# Fitting an antibody to an acidic face of a RelE/ParE family toxin

A surface that mixes carboxylates with hydrophobic side chains poses a double problem: a binder must cover the nonpolar groups without stripping water from charges that it cannot pair. The target here, a bacterial RelE/ParE family toxin from a type II toxin-antitoxin system, presented such a surface, built mostly from helices and bordered by a short stretch of strand.

Target sequence: MSFRLEIRDRASDEFIESYLWYEQQRNGLGEEFHDEVEEHFAFLRERPEGFAKWRGPYKKINLKRFPYIIVFRVVKDAVVVFSVFHTRRDPKRWGRRR

Starting antibody Fv: VH: QVQLKESGPGLVAPSQSLSITCTVSGFSLLFNRVNWVRQPPGKGLEWLGMINNQGETTYNSALKSRLSISKDNSKSQVFLKMNSLHTDDTARYYCARRHKDYLLYWGQGTTLTVSS VL: DIQMTQSPASLSASVGETVTITCRASGNIDDNLAWYQQKQGKSPQLLVYYASNLADGVPSRFSGSGSGTQYSLKINSLQPEDFGSYYCQHHYNDRWTFGGGTKLEIK

The two are predicted to dock like this:
């Protein structure tokens, strides 16, 4: 069964910032980052229940090539993505604005 | 790379309705966080409304009764509808993609002329 | 709703001059202000965000400053490509407000 995917505004902003940063490092690297994120989204839509809780009601999945996690919840028939978070940031900063 | 392109009817009679489509390309993750902005000839920018990733909308208070913004995620499109057109609605219409608290990517705009 | 008053409405200057454009908010906007440049016949482009941060690729002759209700865009040593229109912008609670614009013309 395939779940719906919902991307919250914060996750969208975080993705764009990281994509742009990687493109500045090397042409096409941001596209590689995008492809890996999309692969993980496709997997989450098929099998979101197999992941351990990370913090409170939130679950996470680690990217393979990039130091990021995708923070999400399963809500009824949807996977709701709350963040695409860089793993070298202080975890206490997760959820802050600006 | 993120690109936006507006398409619309070009010329419309007064009292009729406008429908303009914003097609977003680049990333499926990033589409549909769109603001509509218009610019009458020789004048400044006027914000019309926005739609976020959840499909929630907010409108310019002065125009709210005539505006509707919607989207189709499967087509990566955002739609602006405006009813009861006046000649004062003649303008270039832009869609622009939000990043944080500013508009980072803009389409080229499409011109609407409201004239009999 | 916050209103943005931008001045001057138009400005004539020569290449090499320094100009300042101002934007006044009707209430405290806590540095949540952006500046855009619009060249003739083109779409607006971001110059400055959060009052003082230059967008990528913007020349250092541009600078933004201000706080509270009063903000400025300064252009040092004007170049031919700097002529056009400039807009300030504020965002709060999914409402977007532009200043009235400043047309910068060659003298």
């Amino acid at each position: 069964m395939s779940f719906r995917l919902e991307i919250r505004d914060r996750a969208s902003d975080e993705f764009i910032e990281s994509y742009l940063w990687y493109e500045q490092q090397r042409n096409g690297l941001g596209e590689e980052f995008h492809d890996e994120v999309e692969e993980h989204f496709a997997f989450l839509r098929e099998r979101p229940e197999g992941f351990a809780k990370w913090r409170g009601p939130y679950k996470k999945i680690n990217l393979k090539r990039f130091p990021y996690i995708i923070v999400f919840r399963v809500v009824k028939d949807a996977v709701v993505v709350f963040s695409v978070f860089h793993t070298r940031r202080d975890p206490k900063r997760w959820g802050r604005r600006r | 790379q993120v690109q936006l392109k507006e398409s619309g009817p070009g010329l419309v009679a007064p009292s009729q309705s406008l429908s303009i489509t914003c097609t977003v390309s680049g990333f499926s993750l990033l589409f549909n966080r769109v603001n509509w902005v218009r610019q009458p000839p020789g004048k400044g920018l006027e914000w019309l409304g926005m739609i976020n990733n959840q499909g929630e909308t907010t409108y310019n208070s002065a125009l709210k009764s005539r505006l509707s913004i919607s989207k189709d995620n499967s087509k990566s499109q955002v739609f602006l509808k405006m009813n009861s057109l006046h000649t004062d609605d003649t303008a270039r219409y832009y869609c622009a993609r939000r990043h944080k608290d500013y508009l980072l990517y803009w389409g080229q705009g499409t011109t609407l002329t409201v004239s009999s | 709703d916050i209103q943005m008053t931008q001045s001057p409405a138009s400005l004539s200057a020569s290449v090499g001059e320094t100009v300042t454009i101002t934007c006044r908010a009707s209430g405290n906007i806590d540095d949540n202000l952006a500046w855009y440049q619009q060249k003739q016949g083109k779409s607006p482009q971001l110059l400055v965000y959060y009052a003082s941060n230059l967008a990528d690729g913007v020349p250092s002759r541009f600078s933004g400053s201000g706080s509270g209700t009063q903000y400025s865009l300064k252009i040092n040593s004007l170049q031919p490509e700097d002529f056009g229109s400039y807009y300030c912008q504020h965002h709060y609670n999914d409402r977007w407000t532009f200043g009235g614009g400043t047309k910068l013309e060659i003298k």

Residues are numbered sequentially along each chain, not by an antibody convention. Every structure and every verdict on binding below came from computation, not from experiment. Each mutant was made from the parent, the best design up to that point, and compared with it. Antibody residues are labelled heavy-chain or light-chain, and the residues they contacted belong to the target.

## Mutant 1

Heavy-chain Phe31 to Leu, in CDR-H1, was combined with heavy-chain His99 to Phe, in CDR-H3. Phe31 had made no steady target contact, while His99 lay against Asp13, Ile16 and Glu17. The mutant ranked far better and became the parent.

Leu31 packed against target Ile7, Ser12 and Phe15, and Phe99 kept the histidine's partners. Heavy-chain Gln1 and Asn53 also gained hydrogen bonds, to Glu31 and Ser12 respectively. Leucine probably fitted a hydrophobic patch that the rigid ring had missed, and phenylalanine may have covered Ile16 better, but their contributions could not be separated.

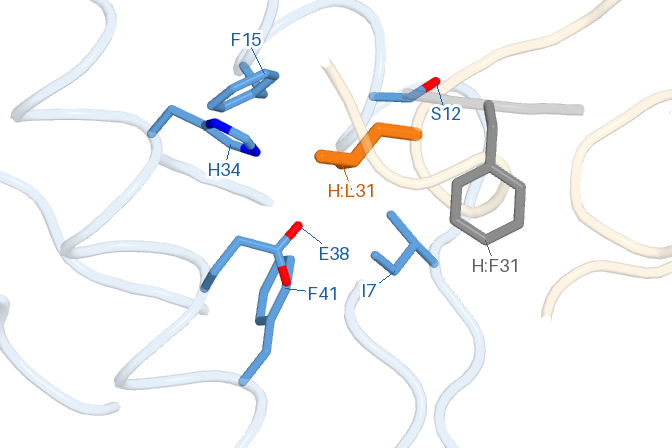
Heavy-chain Phe31 to Leu near target Ile7, Ser12, Phe15 and Phe41, with the old binder overlaid on the new pose, the old side chain gray, the new one orange and target residues blue. Only one of the repeated predictions is pictured each time, with dashes for its possible hydrogen bonds; the text follows the consensus of the predictions, so the two can differ.

## Mutant 2

Heavy-chain Phe99, which rested on Asp13, Ile16 and Glu17, was changed to Asn. This substitution was expected to hurt binding severely, and Phe99 stayed.

The mutant could not be placed on the target with confidence. Despite its acidic neighbors, the position seemed to need a broad surface over Ile16, which a small polar amide could not supply.

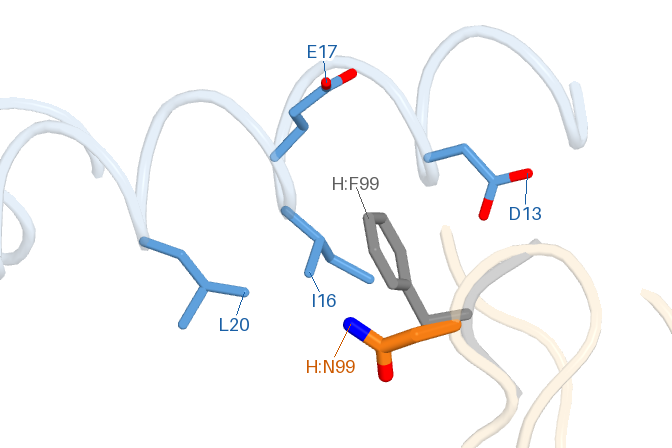
Heavy-chain Phe99 to Asn, overlaid on the parent's pose beside target Asp13, Ile16, Glu17 and Leu20.

## Mutant 3

Heavy-chain Gln54 to Asp, in CDR-H2, accompanied heavy-chain Tyr105 to Leu, in CDR-H3. Gln54 had hydrogen-bonded to the backbone of Ile7 and packed on Arg8, whereas Tyr105 only grazed Leu20. The pair ranked far worse and was discarded.

Neither new residue held a steady contact, although heavy-chain Leu31 gained a backbone hydrogen bond to Ser12. Aspartate lacks the amide's hydrogen-bond donor and adds negative charge near an acidic surface. That made it the likelier cause, though a cost from Leu105 remained possible.

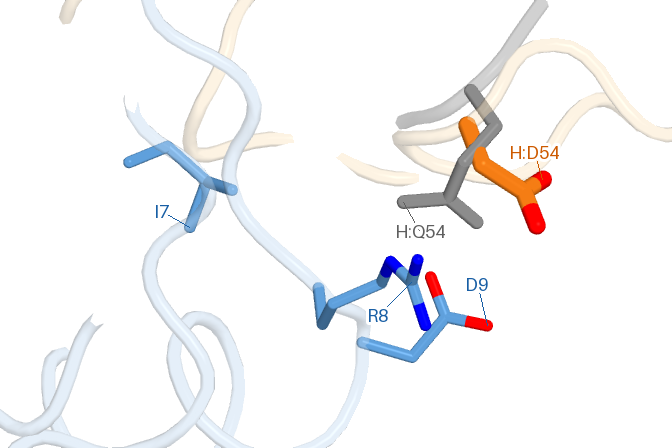
Heavy-chain Gln54 to Asp beside target Ile7, Arg8 and Asp9.

## Mutant 4

Heavy-chain Ser28 to Gly, in CDR-H1, was paired with heavy-chain Gln54 to Asn. In this parent Ser28 only brushed His34 and Glu38, and Gln54 contacted Ile7 and Arg8. The combination was expected to help, and both substitutions were carried forward.

Gly28 formed a backbone hydrogen bond to His34. Asn54 preserved the bond to the Ile7 backbone and packed on Glu6. Heavy-chain Leu31 now reached Phe41, while heavy-chain Arg33 and Arg97 lost packing on Asp9 and Ile16, respectively. Removing one side chain and shortening another may together have let the loops sit closer.

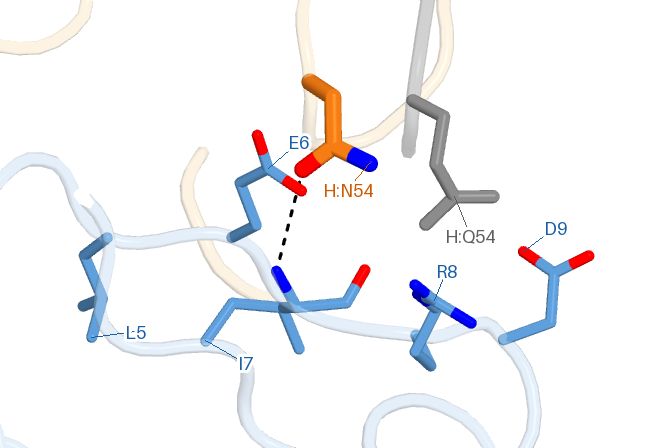
Heavy-chain Gln54 to Asn alongside target residues Leu5 through Asp9.

## Mutant 5

The substitutions were light-chain Tyr49 to Asn, in the framework, and light-chain Trp96 to Phe, in CDR-L3. Neither original residue touched the target steadily. The ranking hardly moved, so the parent was retained.

The replacements also stayed clear of the target. Elsewhere, heavy-chain Asn53 and light-chain Asp56 lost hydrogen bonds, while heavy-chain Leu31, Arg33 and Tyr105 gained contacts. These shifts apparently balanced or mattered little.

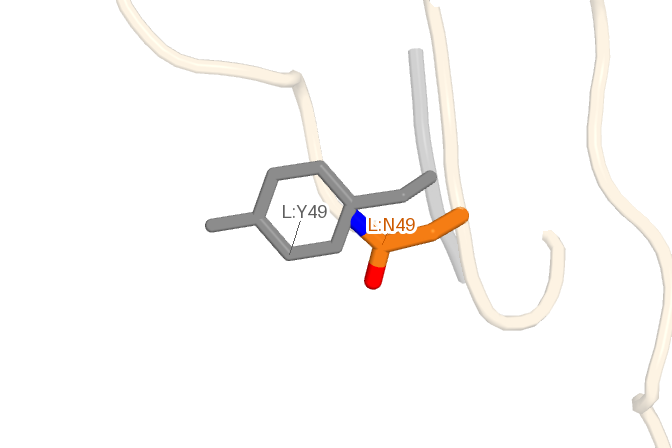
Light-chain Tyr49 to Asn, with no target residue near enough to be drawn.

## Mutant 6

Heavy-chain Asn32, a CDR-H1 residue without a steady target contact, was changed to Thr. The mutant ranked better and took over as parent.

Thr32 made only a glancing contact with Ser12, but its neighbor, heavy-chain Leu31, gained a backbone hydrogen bond to that serine. The β-branched threonine may have steadied the loop. The same bond had appeared in mutants that did not improve, however, so it was not a full explanation.

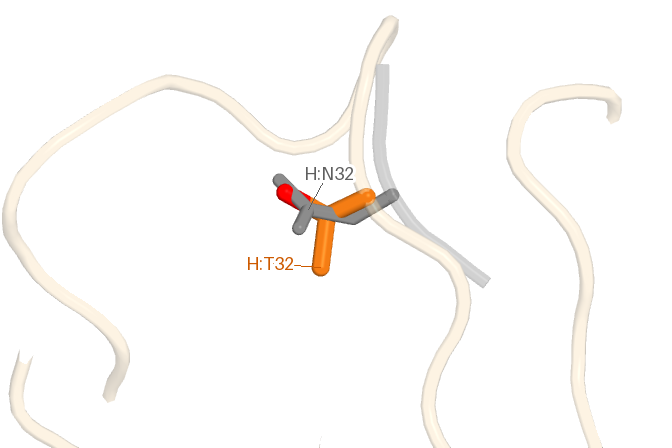
Heavy-chain Asn32 to Thr, with no target residue close enough to appear.

## Mutant 7

Heavy-chain Arg33 to Ser was made together with light-chain Asp31 to Asn, each in the first CDR of its chain. Arg33 had packed on Asp9 and formed salt bridges with Asp9 and Asp13; Asp31 had no steady partner. The changes were expected to hurt and were dropped.

Neither replacement engaged the target. Heavy-chain Arg98 picked up a salt bridge to Asp13, and heavy-chain Asn53 lost its bond to Ser12. The likely cost was the removal of a guanidinium group able to pair with both aspartates.

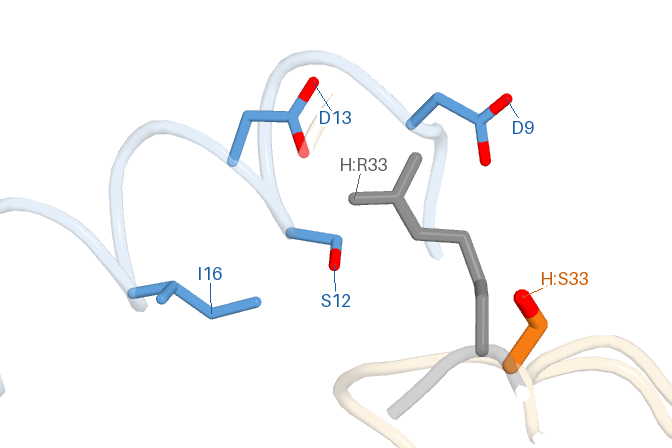
Heavy-chain Arg33 to Ser opposite target Asp9, Ser12, Asp13 and Ile16.

## Mutant 8

Heavy-chain Val34 to Asp, in CDR-H1, was combined with light-chain Tyr49 to Asn. Neither starting residue had a steady hold on the target. This mutant ranked worse, leaving the parent in place.

Both new residues also lacked contacts, and heavy-chain Leu31 and Arg33 even gained packing, so the contacts did not explain the decline. This heavy-chain position usually faces the domain's core, where a carboxylate could have disturbed the loop's support.

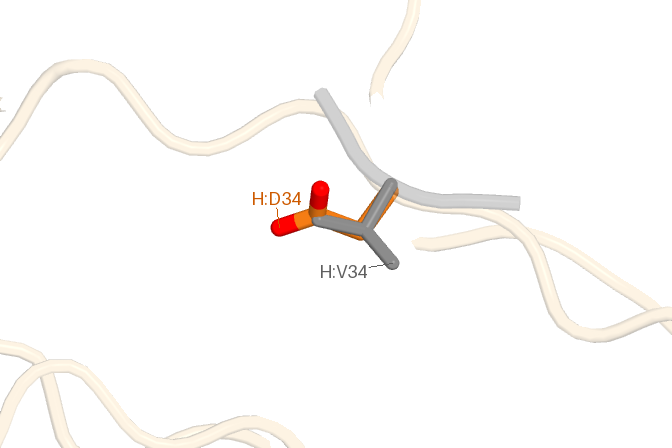
Heavy-chain Val34 to Asp, with no target residue within drawing range.

## Mutant 9

Light-chain Tyr49, which had no steady contact, was changed to Asn on its own. The substitution was expected neither to help nor to hurt, and it was not adopted.

Asn49 remained out of contact, and the only gain was a backbone hydrogen bond from heavy-chain Gln1 to Glu31. This neutral result pointed to heavy-chain Asp34 as the liability in mutant 8.

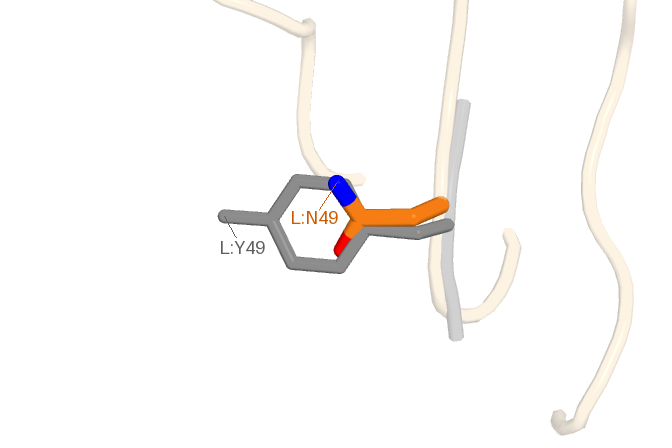
Light-chain Tyr49 to Asn, too far from the target for any of its residues to be shown.

## Mutant 10

Heavy-chain Leu30 to Arg and heavy-chain Asn53 to Arg were introduced together. Leu30 had packed on Leu5, while Asn53 packed on Ile7 and hydrogen-bonded to Ser12. The mutant ranked far below the parent and was set aside.

No reliable pose emerged. Although the site was acidic overall, these positions faced hydrophobic strand residues, near target Arg8. Either long, charged side chain may have been too hard to accommodate there.

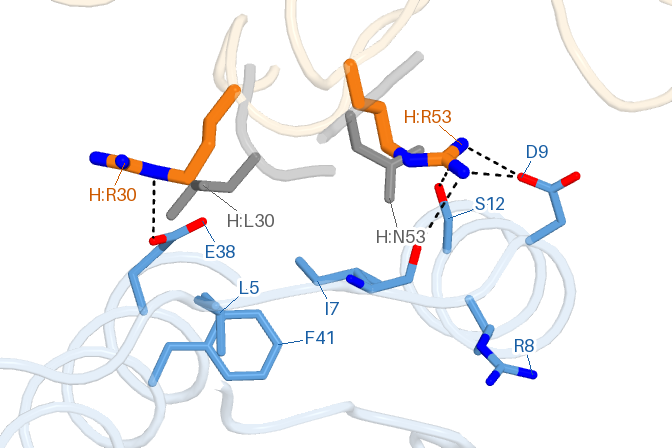
Heavy-chain Leu30 to Arg and Asn53 to Arg near target Leu5, Ile7, Arg8, Asp9 and Ser12.

## Mutant 11

Heavy-chain Leu31 was changed to Val. The leucine had packed on Phe15 and Phe41 and made a backbone hydrogen bond to Ser12. The change was expected to hurt greatly, so Leu31 was kept.

Val31 retained the Ser12 bond and touched Ile7 and Phe15, but no longer reached Phe41. Heavy-chain Val2, Gly28 and Asn54 lost their respective contacts with Tyr19, His34 and the Ile7 backbone. Hydrophobicity alone was evidently insufficient: the shorter valine probably underfilled the patch and shifted the surrounding loops.

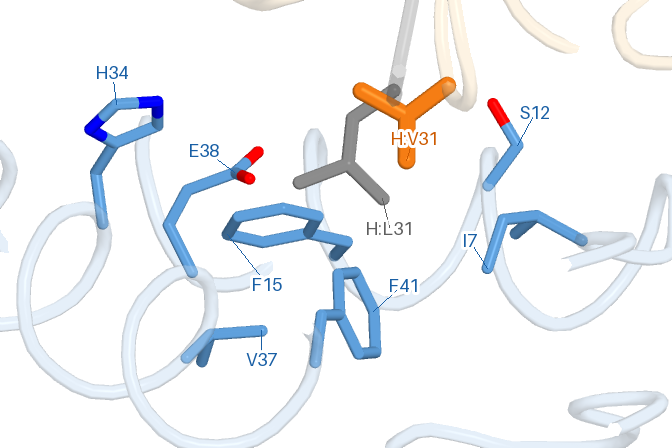
Heavy-chain Leu31 to Val among target Ile7, Ser12, Phe15, Val37 and Phe41.

## Mutant 12

Heavy-chain Arg33 to Ser was paired with heavy-chain Asp101 to Ser, in CDR-H3. Arg33 had bridged Asp9 and Asp13, while Asp101 had no steady contact. The result ranked worse, and neither substitution was retained.

Neither serine engaged the target. Heavy-chain Arg98 gained bonds to Ser12 and Asp13, and heavy-chain Asn53 again lost Ser12. A decline with a different partner substitution strengthened the inference that Arg33 mattered and that Arg98 could not fully replace it.

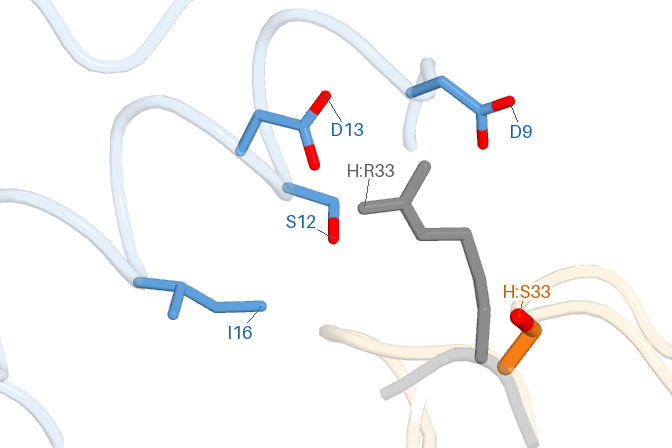
Heavy-chain Arg33 to Ser facing target Asp9, Ser12, Asp13 and Ile16.

## Mutant 13

Heavy-chain Gly28 to Ser accompanied light-chain Tyr50 to Phe, in CDR-L2. Gly28 had bonded to His34 through its backbone, and Tyr50 had no steady contact. The pair was expected to hurt, and the parent stood.

Ser28 kept the His34 bond and added one to Glu38, but heavy-chain Asn53 lost its bond to Ser12. Phe50 made no steady contact. The new bond may not have repaid the cost of fitting a side chain here, though the light-chain change could also have contributed.

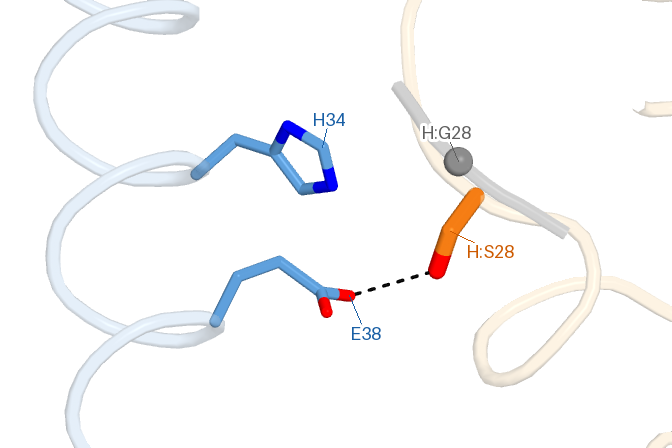
Heavy-chain Gly28 to Ser next to target His34 and Glu38.

## Mutant 14

Heavy-chain Leu30 to Asn was combined with heavy-chain Phe99 to Leu. Leu30 had rested on Leu5, and Phe99 on Asp13, Ile16 and Glu17. Ranking worse than the parent, the mutant was rejected.

Asn30 only skimmed Leu5 and Ile7, while Leu99 kept the acidic partners but lost Ile16. Other contacts were rearranged, with heavy-chain Gly28 and Leu31 losing their backbone bonds. Both substitutions reduced hydrophobic packing, so either might have been responsible.

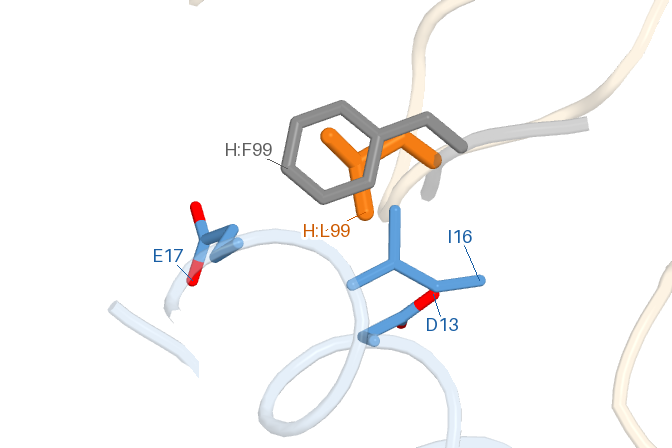
Heavy-chain Phe99 to Leu against target Asp13, Ile16 and Glu17.

## Mutant 15

Heavy-chain Lys100, in CDR-H3, was changed to Glu. The lysine had packed on Asp13 and hydrogen-bonded to it through the backbone. A large loss of binding was expected, and Lys100 stayed.

The complex could not be modelled with confidence. Glutamate could in principle have made the same backbone bond, so repulsion from Asp13 and nearby Glu17 was the probable cause.

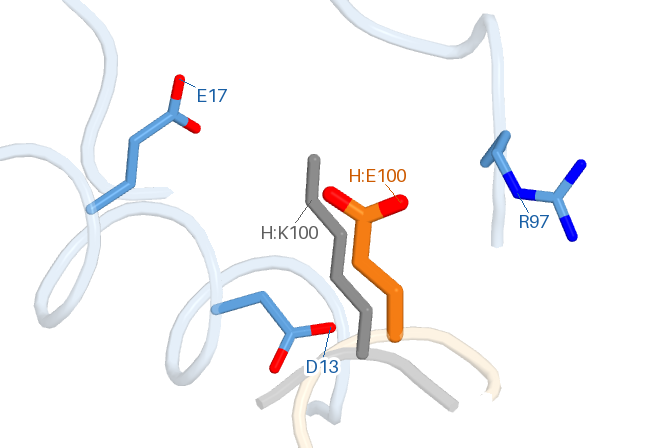
Heavy-chain Lys100 to Glu near target Asp13 and Glu17.

## Mutant 16

Heavy-chain Gly28 to Ala was paired with heavy-chain Tyr105 to Lys. Gly28 had bonded to His34, and Tyr105 lightly touched Leu20. The mutant ranked worse and was not taken forward.

Ala28 kept the backbone bond, and Lys105 found no steady partner. Heavy-chain Leu30 gained packing on Ile7, but heavy-chain Val2 lost Tyr19 and heavy-chain Asn53 lost Ser12. As with serine, a side chain at position 28 may have displaced the loop, although losing Tyr105 could also have mattered.

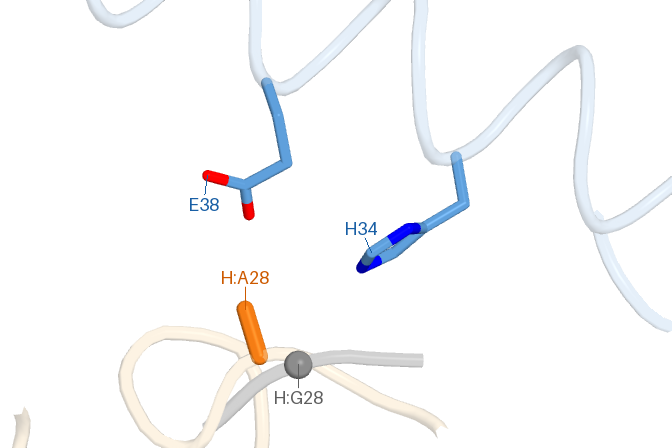
Heavy-chain Gly28 to Ala beside target His34 and Glu38.

## What the target asked of a binder

The best design was mutant 6, which ranked far better than the start and had a confidently predicted interface. It carried heavy-chain Ser28 to Gly, Phe31 to Leu, Asn32 to Thr, Gln54 to Asn and His99 to Phe.

Final sequence: VH: QVQLKESGPGLVAPSQSLSITCTVSGFGLLLTRVNWVRQPPGKGLEWLGMINNNGETTYNSALKSRLSISKDNSKSQVFLKMNSLHTDDTARYYCARRFKDYLLYWGQGTTLTVSS VL: DIQMTQSPASLSASVGETVTITCRASGNIDDNLAWYQQKQGKSPQLLVYYASNLADGVPSRFSGSGSGTQYSLKINSLQPEDFGSYYCQHHYNDRWTFGGGTKLEIK

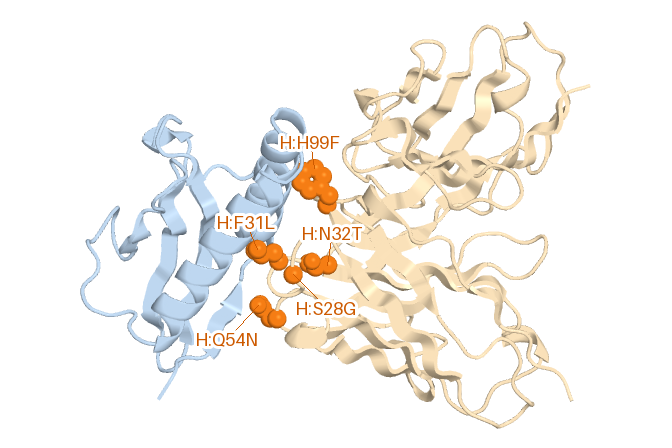
The whole final complex, with the target pale blue, the binder pale orange and the side chains that differ from the start as orange spheres.

The predictions favored an interface carried by the heavy chain, with closely fitted hydrophobic groups. Heavy-chain Leu31 reached target Phe15 and Phe41, and heavy-chain Phe99 covered Ile16; shrinking either alone was predicted to be very costly. Heavy-chain Phe27, never varied, lay across Phe15, Ile16, Tyr19 and His34, and heavy-chain Leu30 met Leu5.

Around this core, the predictions favored heavy-chain Arg33 and Lys100 opposite the acidic patch of Asp9, Asp13 and Glu17, and small neutral amides at heavy-chain positions 53 and 54 along the strand. Within CDR-H1 they preferred threonine at 32 and, less certainly, glycine at 28.

They argued against a carboxylate at heavy-chain position 100, and probably at 34 and 54, and against arginines at 30 and 53 together. The light-chain positions tested lay out of contact and offered no predicted gain. Positive charge was favored where it faced the target's carboxylates, and nonpolar side chains where their shape matched the surface beneath.